# A minibinder against a DAGKc domain-containing protein

The target was a DAGKc domain-containing protein from Eubacteriales, possibly one domain of a longer chain.

Target sequence: MINNDVWFAVVNPQSANGCTRKRWPKFLQRLEQEGYTVDFAYTLGPGDATSITRRVLHEGYTRIISVGGDGTINEVVNGFFIDGCLINPDAELALFSHGTGGDFVRSLSISRGIEGFIEILKKGRKRTIDVGEVQFLDDHGQPRNRYFLNVADIGLGGETVNRVNRQSKLLGGKISFLIGTMVSIFRYRNKTMRCKIDDKYCIEGRLNSIMVANGRYIGGGMMIAPNAEIDDGLFDVISLGDFSAWMLLRNIPKIYKGEHLKIPGVSEQRGGSVSITTAEKALLDIDGEQPGQTPVKFTIHPKSLCIWDV

The site was a mostly helical, hydrophobic surface flanked by arginines, and the binder was a 65-residue helical miniprotein.

Starting binder: MSEYKKLKKKYFKAVSDQDFDSAADYIEELIRTSNEEELEDLHDILMSFLENQLDFEIFKKKEEQ

Predicted starting complex, target first:
């Protein structure tokens, strides 16, 4: 029988450029010194955080810690679900952000690192947040489903993630997301997109991208959805118009600062259901991963995940 | 002048001329041919470029008011 006071940490040892493998034993020791009982497992590769999370929730753990960046958080969240349902609707998630990308935690009022994480646990505040769901086609054209906490992007973002992942693999290391973004701006061709929001609205035309946001930040601090709230039951849907490469270059600084909503050709709308089709194949980015392509359908699940927050 | 410095100069010239096909070719070649230190330098230069564009836009709006 698992004690309800026991935490299970899903630890990505590759996070923080591999530093997490060396530092996790010290973090664990610190948590134990503060009086917490923490079991854990290291992930072995992509998808493993989901598998571990599902297994331990079925074993009776109800308190999960995600130790890693946005990708690890996304995989852990997907592990709360099986066959479209929460494994345990009473299960709780705490986020130990120890990576360079922490975009979702920017939408929360929490500090990074072990001291920030201990503060979350000591204050004991819980918050129920919305979870996004997307149905899409994978790279082989097969229907897939995925949950996300932060932001999905159709268009430039998916191209950028795909490029960064390919080029980093080829070079045996990571190129910066900024370098990948710059290449994508010059190579990307805007696409004909059609978007329905709650079946009532239609955005249609040649567009650079459509973002479906629950959180506010992507790309290591780019405030793409400055008005997004993680618990209002709605996505923020941001569209970037038929921008040229030069228009994108000139306006990137405004997008980083969340000042882009005033730019002609940028729109913001809100809804709980978003359907996007494209005349040309458009790549899907979800929380920094590129799992597939259009057509896509997004559904918000209001207040469906309990997280620990300050 | 090193190959990195030559390609970097060509890249920024292409961007200045709005020759984005050439700019993409040069930055992709920089990725292929540069070592880790040079890619870190490229990142820093690109970040500084974005910061200068932001400062320019803020300054321009103040003058127009």
């Amino acid at each position: 029988m698992i004690n309800n006071d026991v935490w299970f940490a899903v630890v990505n040892p590759q996070s923080a450029n591999g530093c997490t493998r060396k530092r996790w034993p010290k973090f664990l020791q610190r948590l134990e010194q503060e009086g917490y009982t923490v079991d854990f497992a290291y992930t072995l590769g992509p998808g493993d955080a989901t598998s571990i999370t599902r297994r331990v929730l079925h074993e009776g753990y109800t308190r999960i810690i995600s130790v890693g960046g946005d990708g690890t958080i996304n995989e852990v969240v997907n592990g709360f679900f099986i066959d479209g349902c929460l494994i345990n609707p009473d299960a709780e998630l705490a986020l130990f952000s120890h990576g360079t990308g922490g975009d979702f935690v920017r939408s929360l009022s929490i500090s990074r690192g072990i001291e920030g994480f201990i503060e979350i646990l000591k204050k004991g505040r819980k918050r129920t947040i919305d979870v996004g769901e997307v149905q899409f086609l994978d790279d082989h054209g097969q229907p897939r489903n995925r949950y996300f906490l932060n932001v999905a992007d159709i268009g430039l973002g998916g191209e950028t993630v795909n490029r960064v992942n390919r080029q980093s693999k080829l070079l045996g290391g990571k190129i910066s997301f900024l370098i990948g973004t710059m290449v994508s701006i010059f190579r990307y061709r805007n696409k004909t997109m059609r978007c329905k929001i709650d079946d009532k609205y239609c955005i249609e035309g040649r567009l650079n991208s459509i973002m479906v946001a629950n959180g506010r930040y992507i790309g290591g601090g780019m405030m793409i959805a400055p008005n997004a709230e993680i618990d209002d039951g709605l996505f923020d849907v941001i569209s970037l118009g038929d921008f040229s490469a030069w228009m994108l270059l000139r306006n990137i600084p405004k997008i980083y600062k969340g000042e882009h909503l005033k730019i002609p050709g940028v729109s913001e709308q809100r809804g709980g259901s978003v359907s996007i089709t494209t005349a040309e194949k458009a790549l899907l980015d979800i929380d920094g991963e590129q799992p597939g392509q259009t057509p896509v359908k997004f559904t918000i699940h209001p207040k469906s995940l309990c997280i620990w927050d300050v | 002048m090193s190959e990195y410095k030559k390609l970097k100069k060509k890249y920024f010239k292409a961007v200045s001329d709005q020759d984005f096909d050439s700019a993409a070719d040069y930055i992709e070649e920089l990725i292929r041919t540069s070592n880790e230190e040079e890619l870190e330098d490229l990142h820093d230069i690109l970040m500084s470029f974005l910061e200068n564009q932001l400062d320019f836009e803020i300054f321009k709006k103040k003058e127009e008011q």

At the start, binder helix 2 lay across target Val183 and Phe186, while helix 3 covered target Leu178, Ile179 and Met182. Each mutant was made from the best design so far, the incumbent, and compared with it. All structures and outcomes here were computed, and none was tested experimentally.

## Charged residues around the site

With Asp25Ser + Glu28Gln, predicted binding dropped sharply. Both binder carboxylates had formed salt bridges with target Arg187, and Glu28 another with target Arg163. The neutral mutant could not be placed reliably, which suggested that the charge pairing mattered, without showing which acid mattered more.

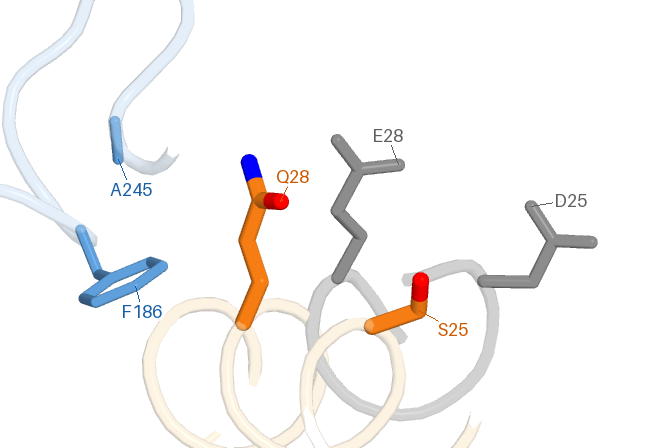
Asp25Ser + Glu28Gln, with the old binder laid onto the new pose: old side chains gray, new ones orange, and target Phe186 and Ala245 blue. Here and below, any dashes link polar atoms that lie close in one sampled model; the discussion ignores those that don't recur across predictions.

Following Asp17Glu + Glu51Met, modelled affinity increased, and this mutant became the incumbent. Binder position 17 had no lasting target contact either way. Met51, however, rested against target Tyr256, whereas the glutamate had found no steady partner. A flexible nonpolar chain on an aromatic ring was a plausible contribution, though it was not tested alone.

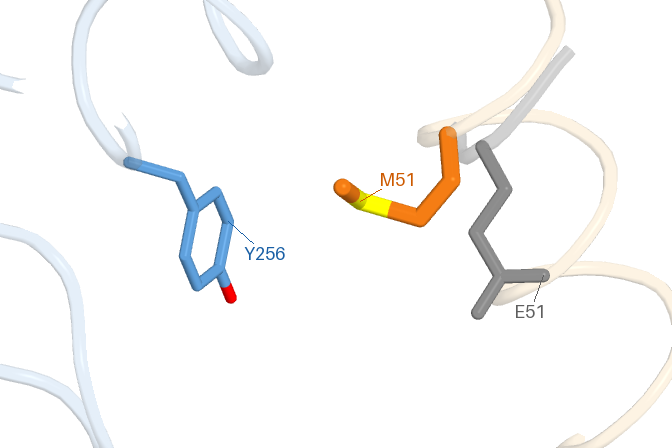
Glu51Met beside target Tyr256.

## The hydrophobic centre

Computed binding after Phe20Ile + Asp25Gln was much weaker. Binder Phe20 had nestled among target Phe186, Ala245, Trp246 and Leu249, while binder Asp25 paired with target Arg187. No dependable pose remained, and losing the ring, the charge or both could have been responsible.

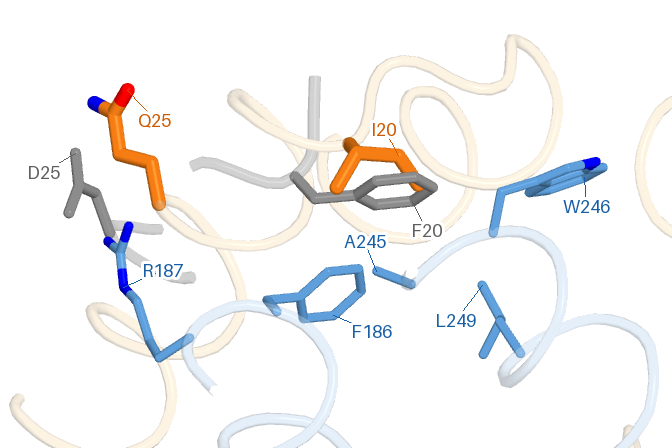
Phe20Ile + Asp25Gln with target Phe186, Arg187, Ala245, Trp246 and Leu249.

On this prediction, Phe20Met + Ile27Tyr would make binding far weaker. It removed the same ring and put a bulky phenol where binder Ile27 had met target Ile179 and Val183. Crowding was conceivable, but the pose was too uncertain to tell.

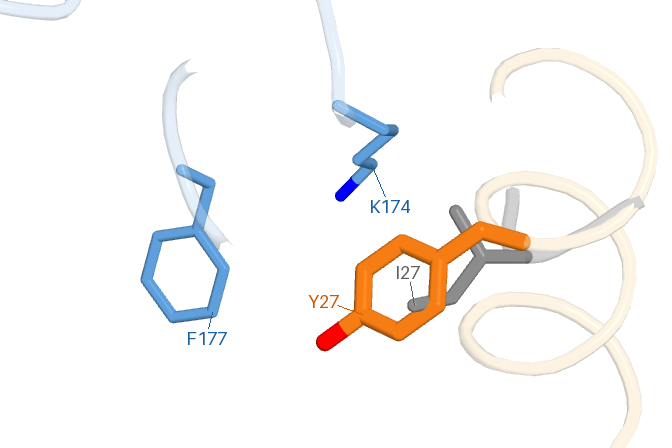
Ile27Tyr with target Lys174 and Phe177, the old binder laid onto the new pose.

Given Ile27Leu alone, predicted binding rose, and the mutation was kept. The leucine retained target Val183 and exchanged target Ile179 for Met182 and Phe186. The two side chains are isomers, so moving the branch away from the backbone probably improved the fit. Elsewhere, binder Met51 reached target Pro253, and binder Gln18 left target Trp246.

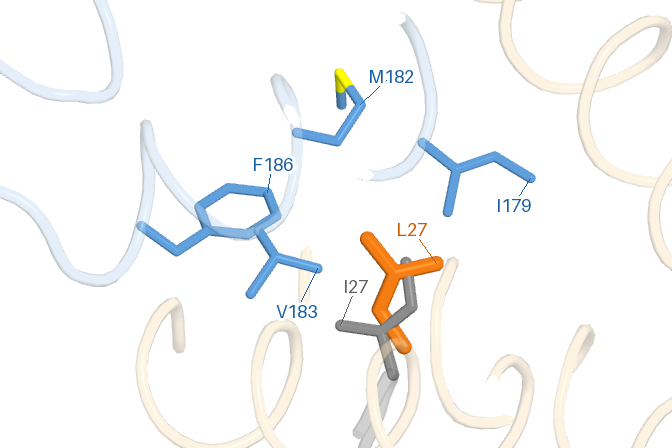
Ile27Leu among target Ile179, Met182, Val183 and Phe186.

Modelled affinity following Leu46Met + Gln53Gly increased over the incumbent, and both were carried forward. Binder Leu46 had only grazed target Leu178, Ile179 and Met182, whereas the longer methionine settled against the latter two. Gly53 gave up faint contacts with target Trp246 and Arg250, but its binder neighbour Leu54 gained target Trp246 and Leu249, perhaps because glycine let the loop adjust. Binder Gln18 also regained Trp246. Either mutation could have supplied the benefit.

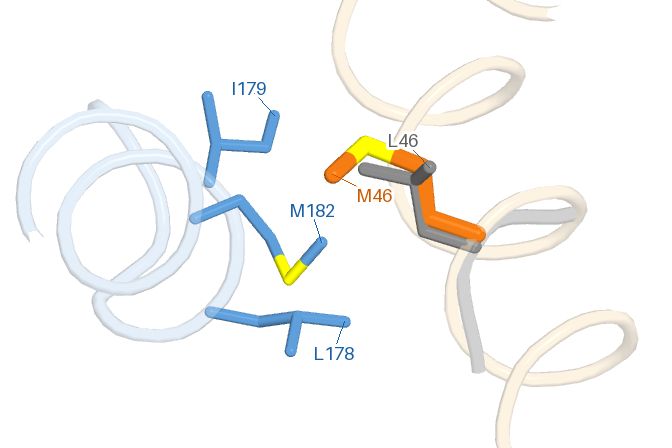
Leu46Met with target Leu178, Ile179 and Met182.

## The start of helix 2 and its loop

Binding after Ala23Tyr + Asp25Glu was predicted to be much weaker. Binder Ala23 had touched target Phe186; the tyrosine added target Met182 and Leu249, with a hydrogen bond to the Met182 backbone. Yet binder Tyr11 lost target Phe186, binder Phe20 lost target Ala245 and Leu249, and Glu25 failed to keep the salt bridge. The large ring apparently displaced its neighbours, and conserving the charge did not conserve the pairing.

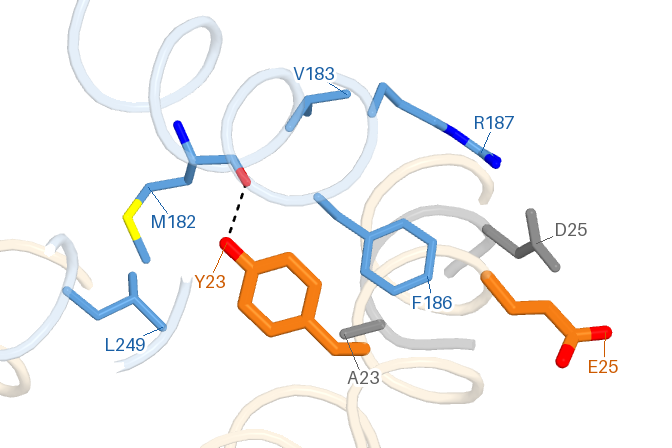
Ala23Tyr + Asp25Glu with target Met182, Val183, Phe186, Arg187 and Leu249.

As modelled, Ser22Lys would make binding little different, and the incumbent stayed. Neither side chain engaged the target steadily, so the added charge had no evident partner there.

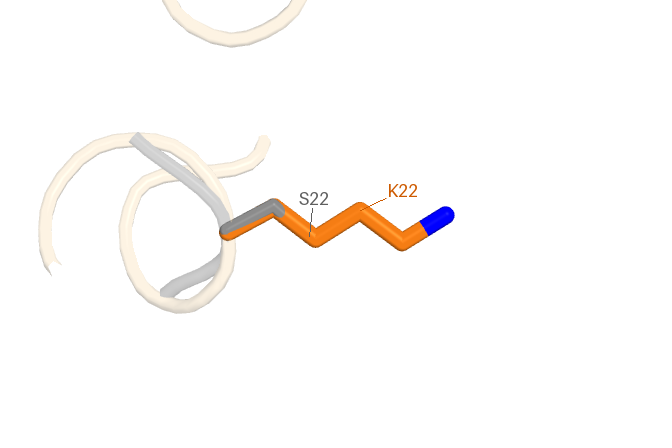
Ser22Lys, with no target residue near enough to draw.

With Gln18Thr + Ala23Met, expected binding dropped steeply. The shorter Thr18 only brushed target Trp246, while Met23 reached that ring as well as target Phe186. Binder Leu50 gained contacts, but binder Phe20, Leu27 and Met46 lost target Leu249, Met182 and Ile179, respectively. Again, bulk at position 23 seemed to disturb the surrounding fit.

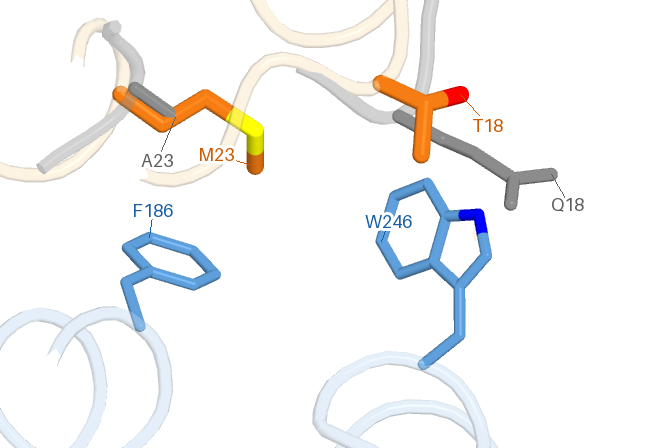
Gln18Thr + Ala23Met beside target Phe186 and Trp246.

Following Gln18Asn + Phe20Val, computed affinity decreased. Val20 kept target Phe186 but lost Ala245, Trp246 and Leu249, and Asn18 made only glancing contact with target Trp246. Both shorter side chains probably left that hydrophobic patch less well covered.

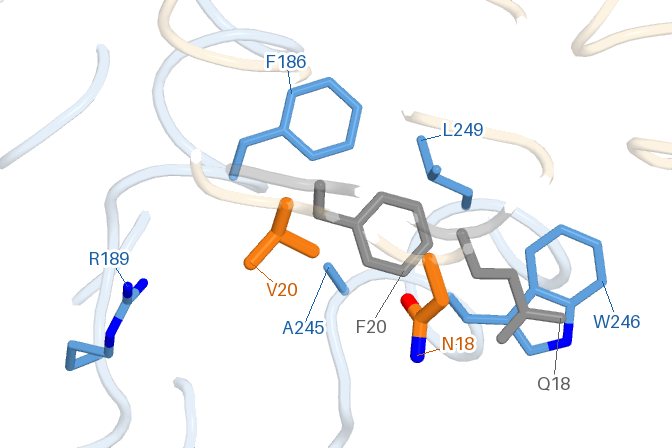
Gln18Asn + Phe20Val with target Phe186, Arg189, Ala245, Trp246 and Leu249.

## Helix 3 and the polar rim

Predicted binding after Gln18Tyr + Glu36His + Met47Gln + Met51Glu was weaker. Tyr18 lost target Trp246, Gln47 kept target Leu178 but lost Tyr256, and Glu51 loosened its contact with target Pro253. Binder position 36 stayed out of the interface. New contacts from binder Phe49 to target Met182 and Leu249 did not compensate. Making both methionines polar was a likely cost, though it was not isolated.

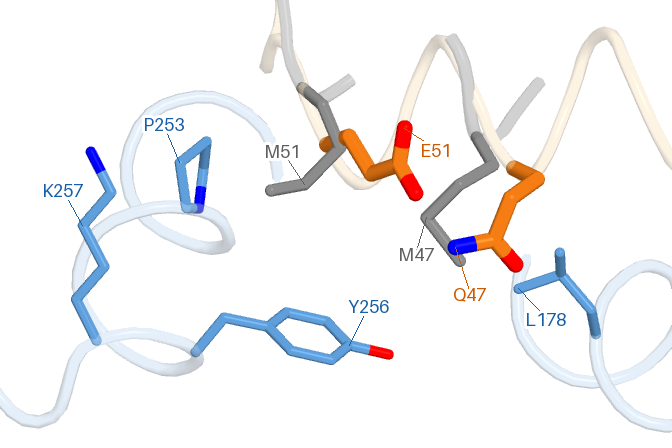
Met47Gln + Met51Glu with target Leu178, Pro253, Tyr256 and Lys257.

By the prediction, Glu28Trp + His43Tyr would make binding far weaker. Binder Glu28 had bridged target Arg163 and Arg187, and binder His43 had hydrogen-bonded to target Ser176 while lying against Leu178. No trustworthy arrangement emerged with the larger aromatics, which presumably could not reproduce those polar interactions.

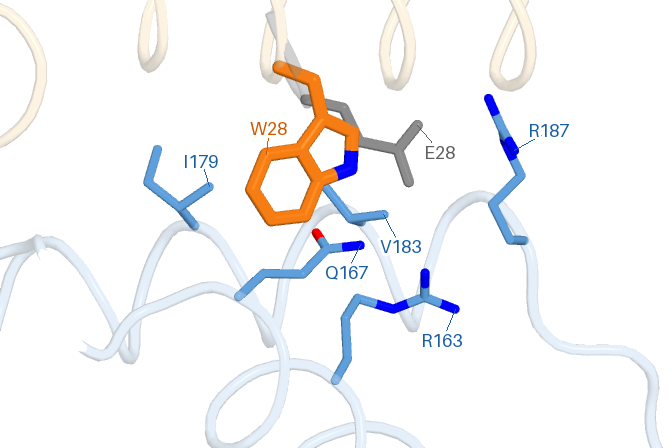
Glu28Trp with target Arg163, Gln167, Ile179, Val183 and Arg187.

Given Asp21Tyr, modelled binding stayed about level, and the mutation was not kept. Both side chains merely skimmed target Arg187, so this particular acid appeared dispensable.

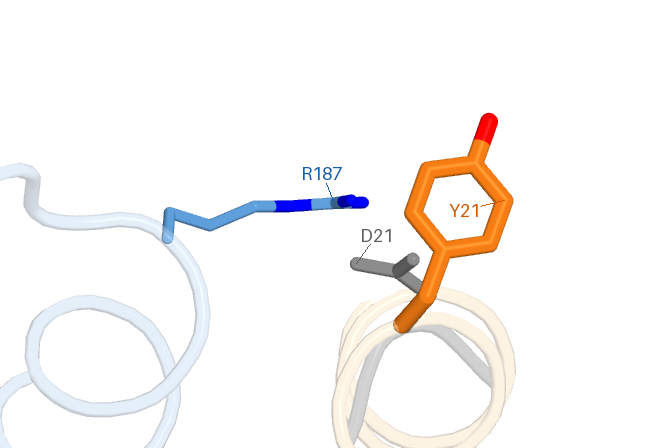
Asp21Tyr near target Arg187.

Predicted affinity following Ser22Lys + Met47Trp + Ile58Val + Lys62Leu increased, giving a new incumbent. Of these binder positions, only 47 held steady contacts, with target Leu178 and Tyr256 both before and after. The broad indole may have covered them better. Ser22Lys alone had been neutral, but indirect effects from the two helix 4 mutations could not be excluded.

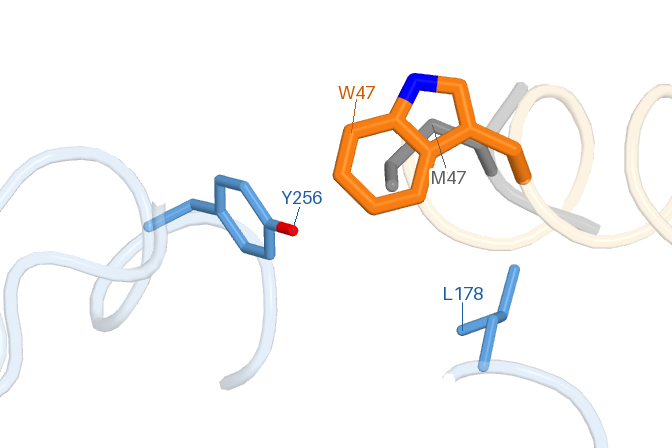
Met47Trp with target Leu178 and Tyr256.

## Around target Ile179

Computed binding after Leu42Trp was much weaker. The leucine had sat against target Ile179, which the tryptophan scarcely touched. Binder Met51 gained target Tyr256, but binder Phe20, His43 and Met46 lost packing against target Leu249, Ser176 and Ile179, respectively. The indole was probably too large and shifted the interface.

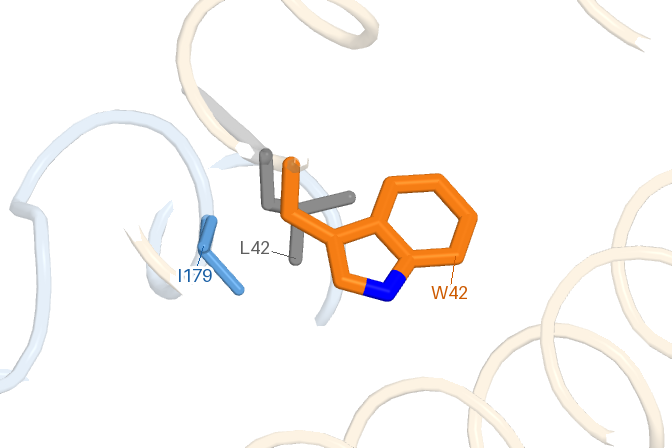
Leu42Trp beside target Ile179.

On this prediction, Ile31Leu + Leu42Arg would weaken binding greatly. Binder Ile31 had contacted target Gln167, Ile175 and Ile179, sharing the last with binder Leu42. The mutant had no reliable placement. Burying arginine's charge against an isoleucine was the more obvious suspect, although the altered branching at position 31 might also have hurt.

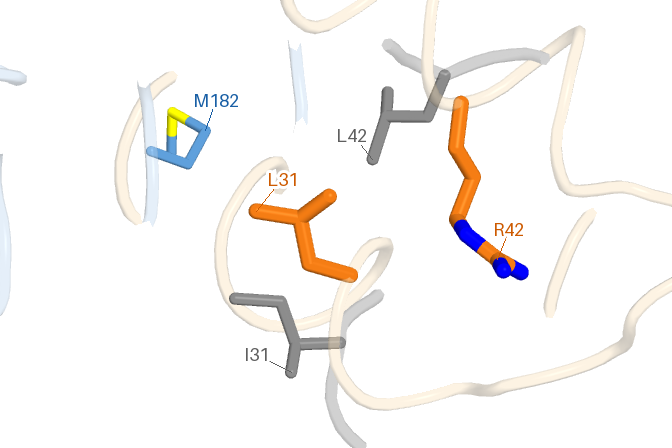
Ile31Leu + Leu42Arg with target Met182, the old binder laid onto the new pose.

## The whole interface

The best design carried Asp17Glu + Ser22Lys + Ile27Leu + Leu46Met + Met47Trp + Glu51Met + Gln53Gly + Ile58Val + Lys62Leu. It was predicted to bind far better than the starting binder, with a confidently modelled interface.

Final binder: MSEYKKLKKKYFKAVSEQDFDKAADYLEELIRTSNEEELEDLHDIMWSFLMNGLDFEVFKKLEEQ

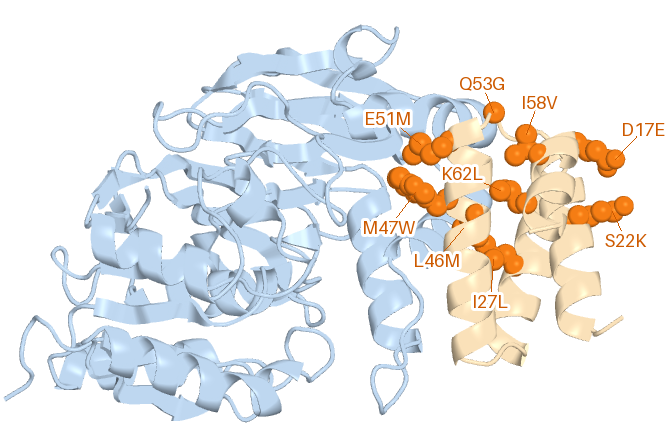
The final complex, target pale blue and binder pale orange, with side chains that differ from the start as orange spheres.

The predictions favored a closely fitted hydrophobic face. On binder helix 2, that meant an aromatic Phe20 against target Phe186 and Trp246, a small Ala23, and Leu27 against target Met182, Val183 and Phe186. Around target Ile179, they favored the binder's medium-sized nonpolar Ile31, Leu42 and Met46. Further along, binder Trp47, Met51 and Leu54 offered nonpolar surface to target Tyr256, Pro253 and Trp246, respectively.

At the rim, the predictions favored keeping binder Asp25 and Glu28 opposite target Arg187, and binder His43 beside target Ser176, although these were only ever changed alongside other mutations. The changes to avoid were those that accompanied weaker predicted binding: disturbing those polar pairs, removing the ring at binder position 20, adding bulk at 23, 27 or 42, and putting polar or charged side chains at 42, 47 or 51.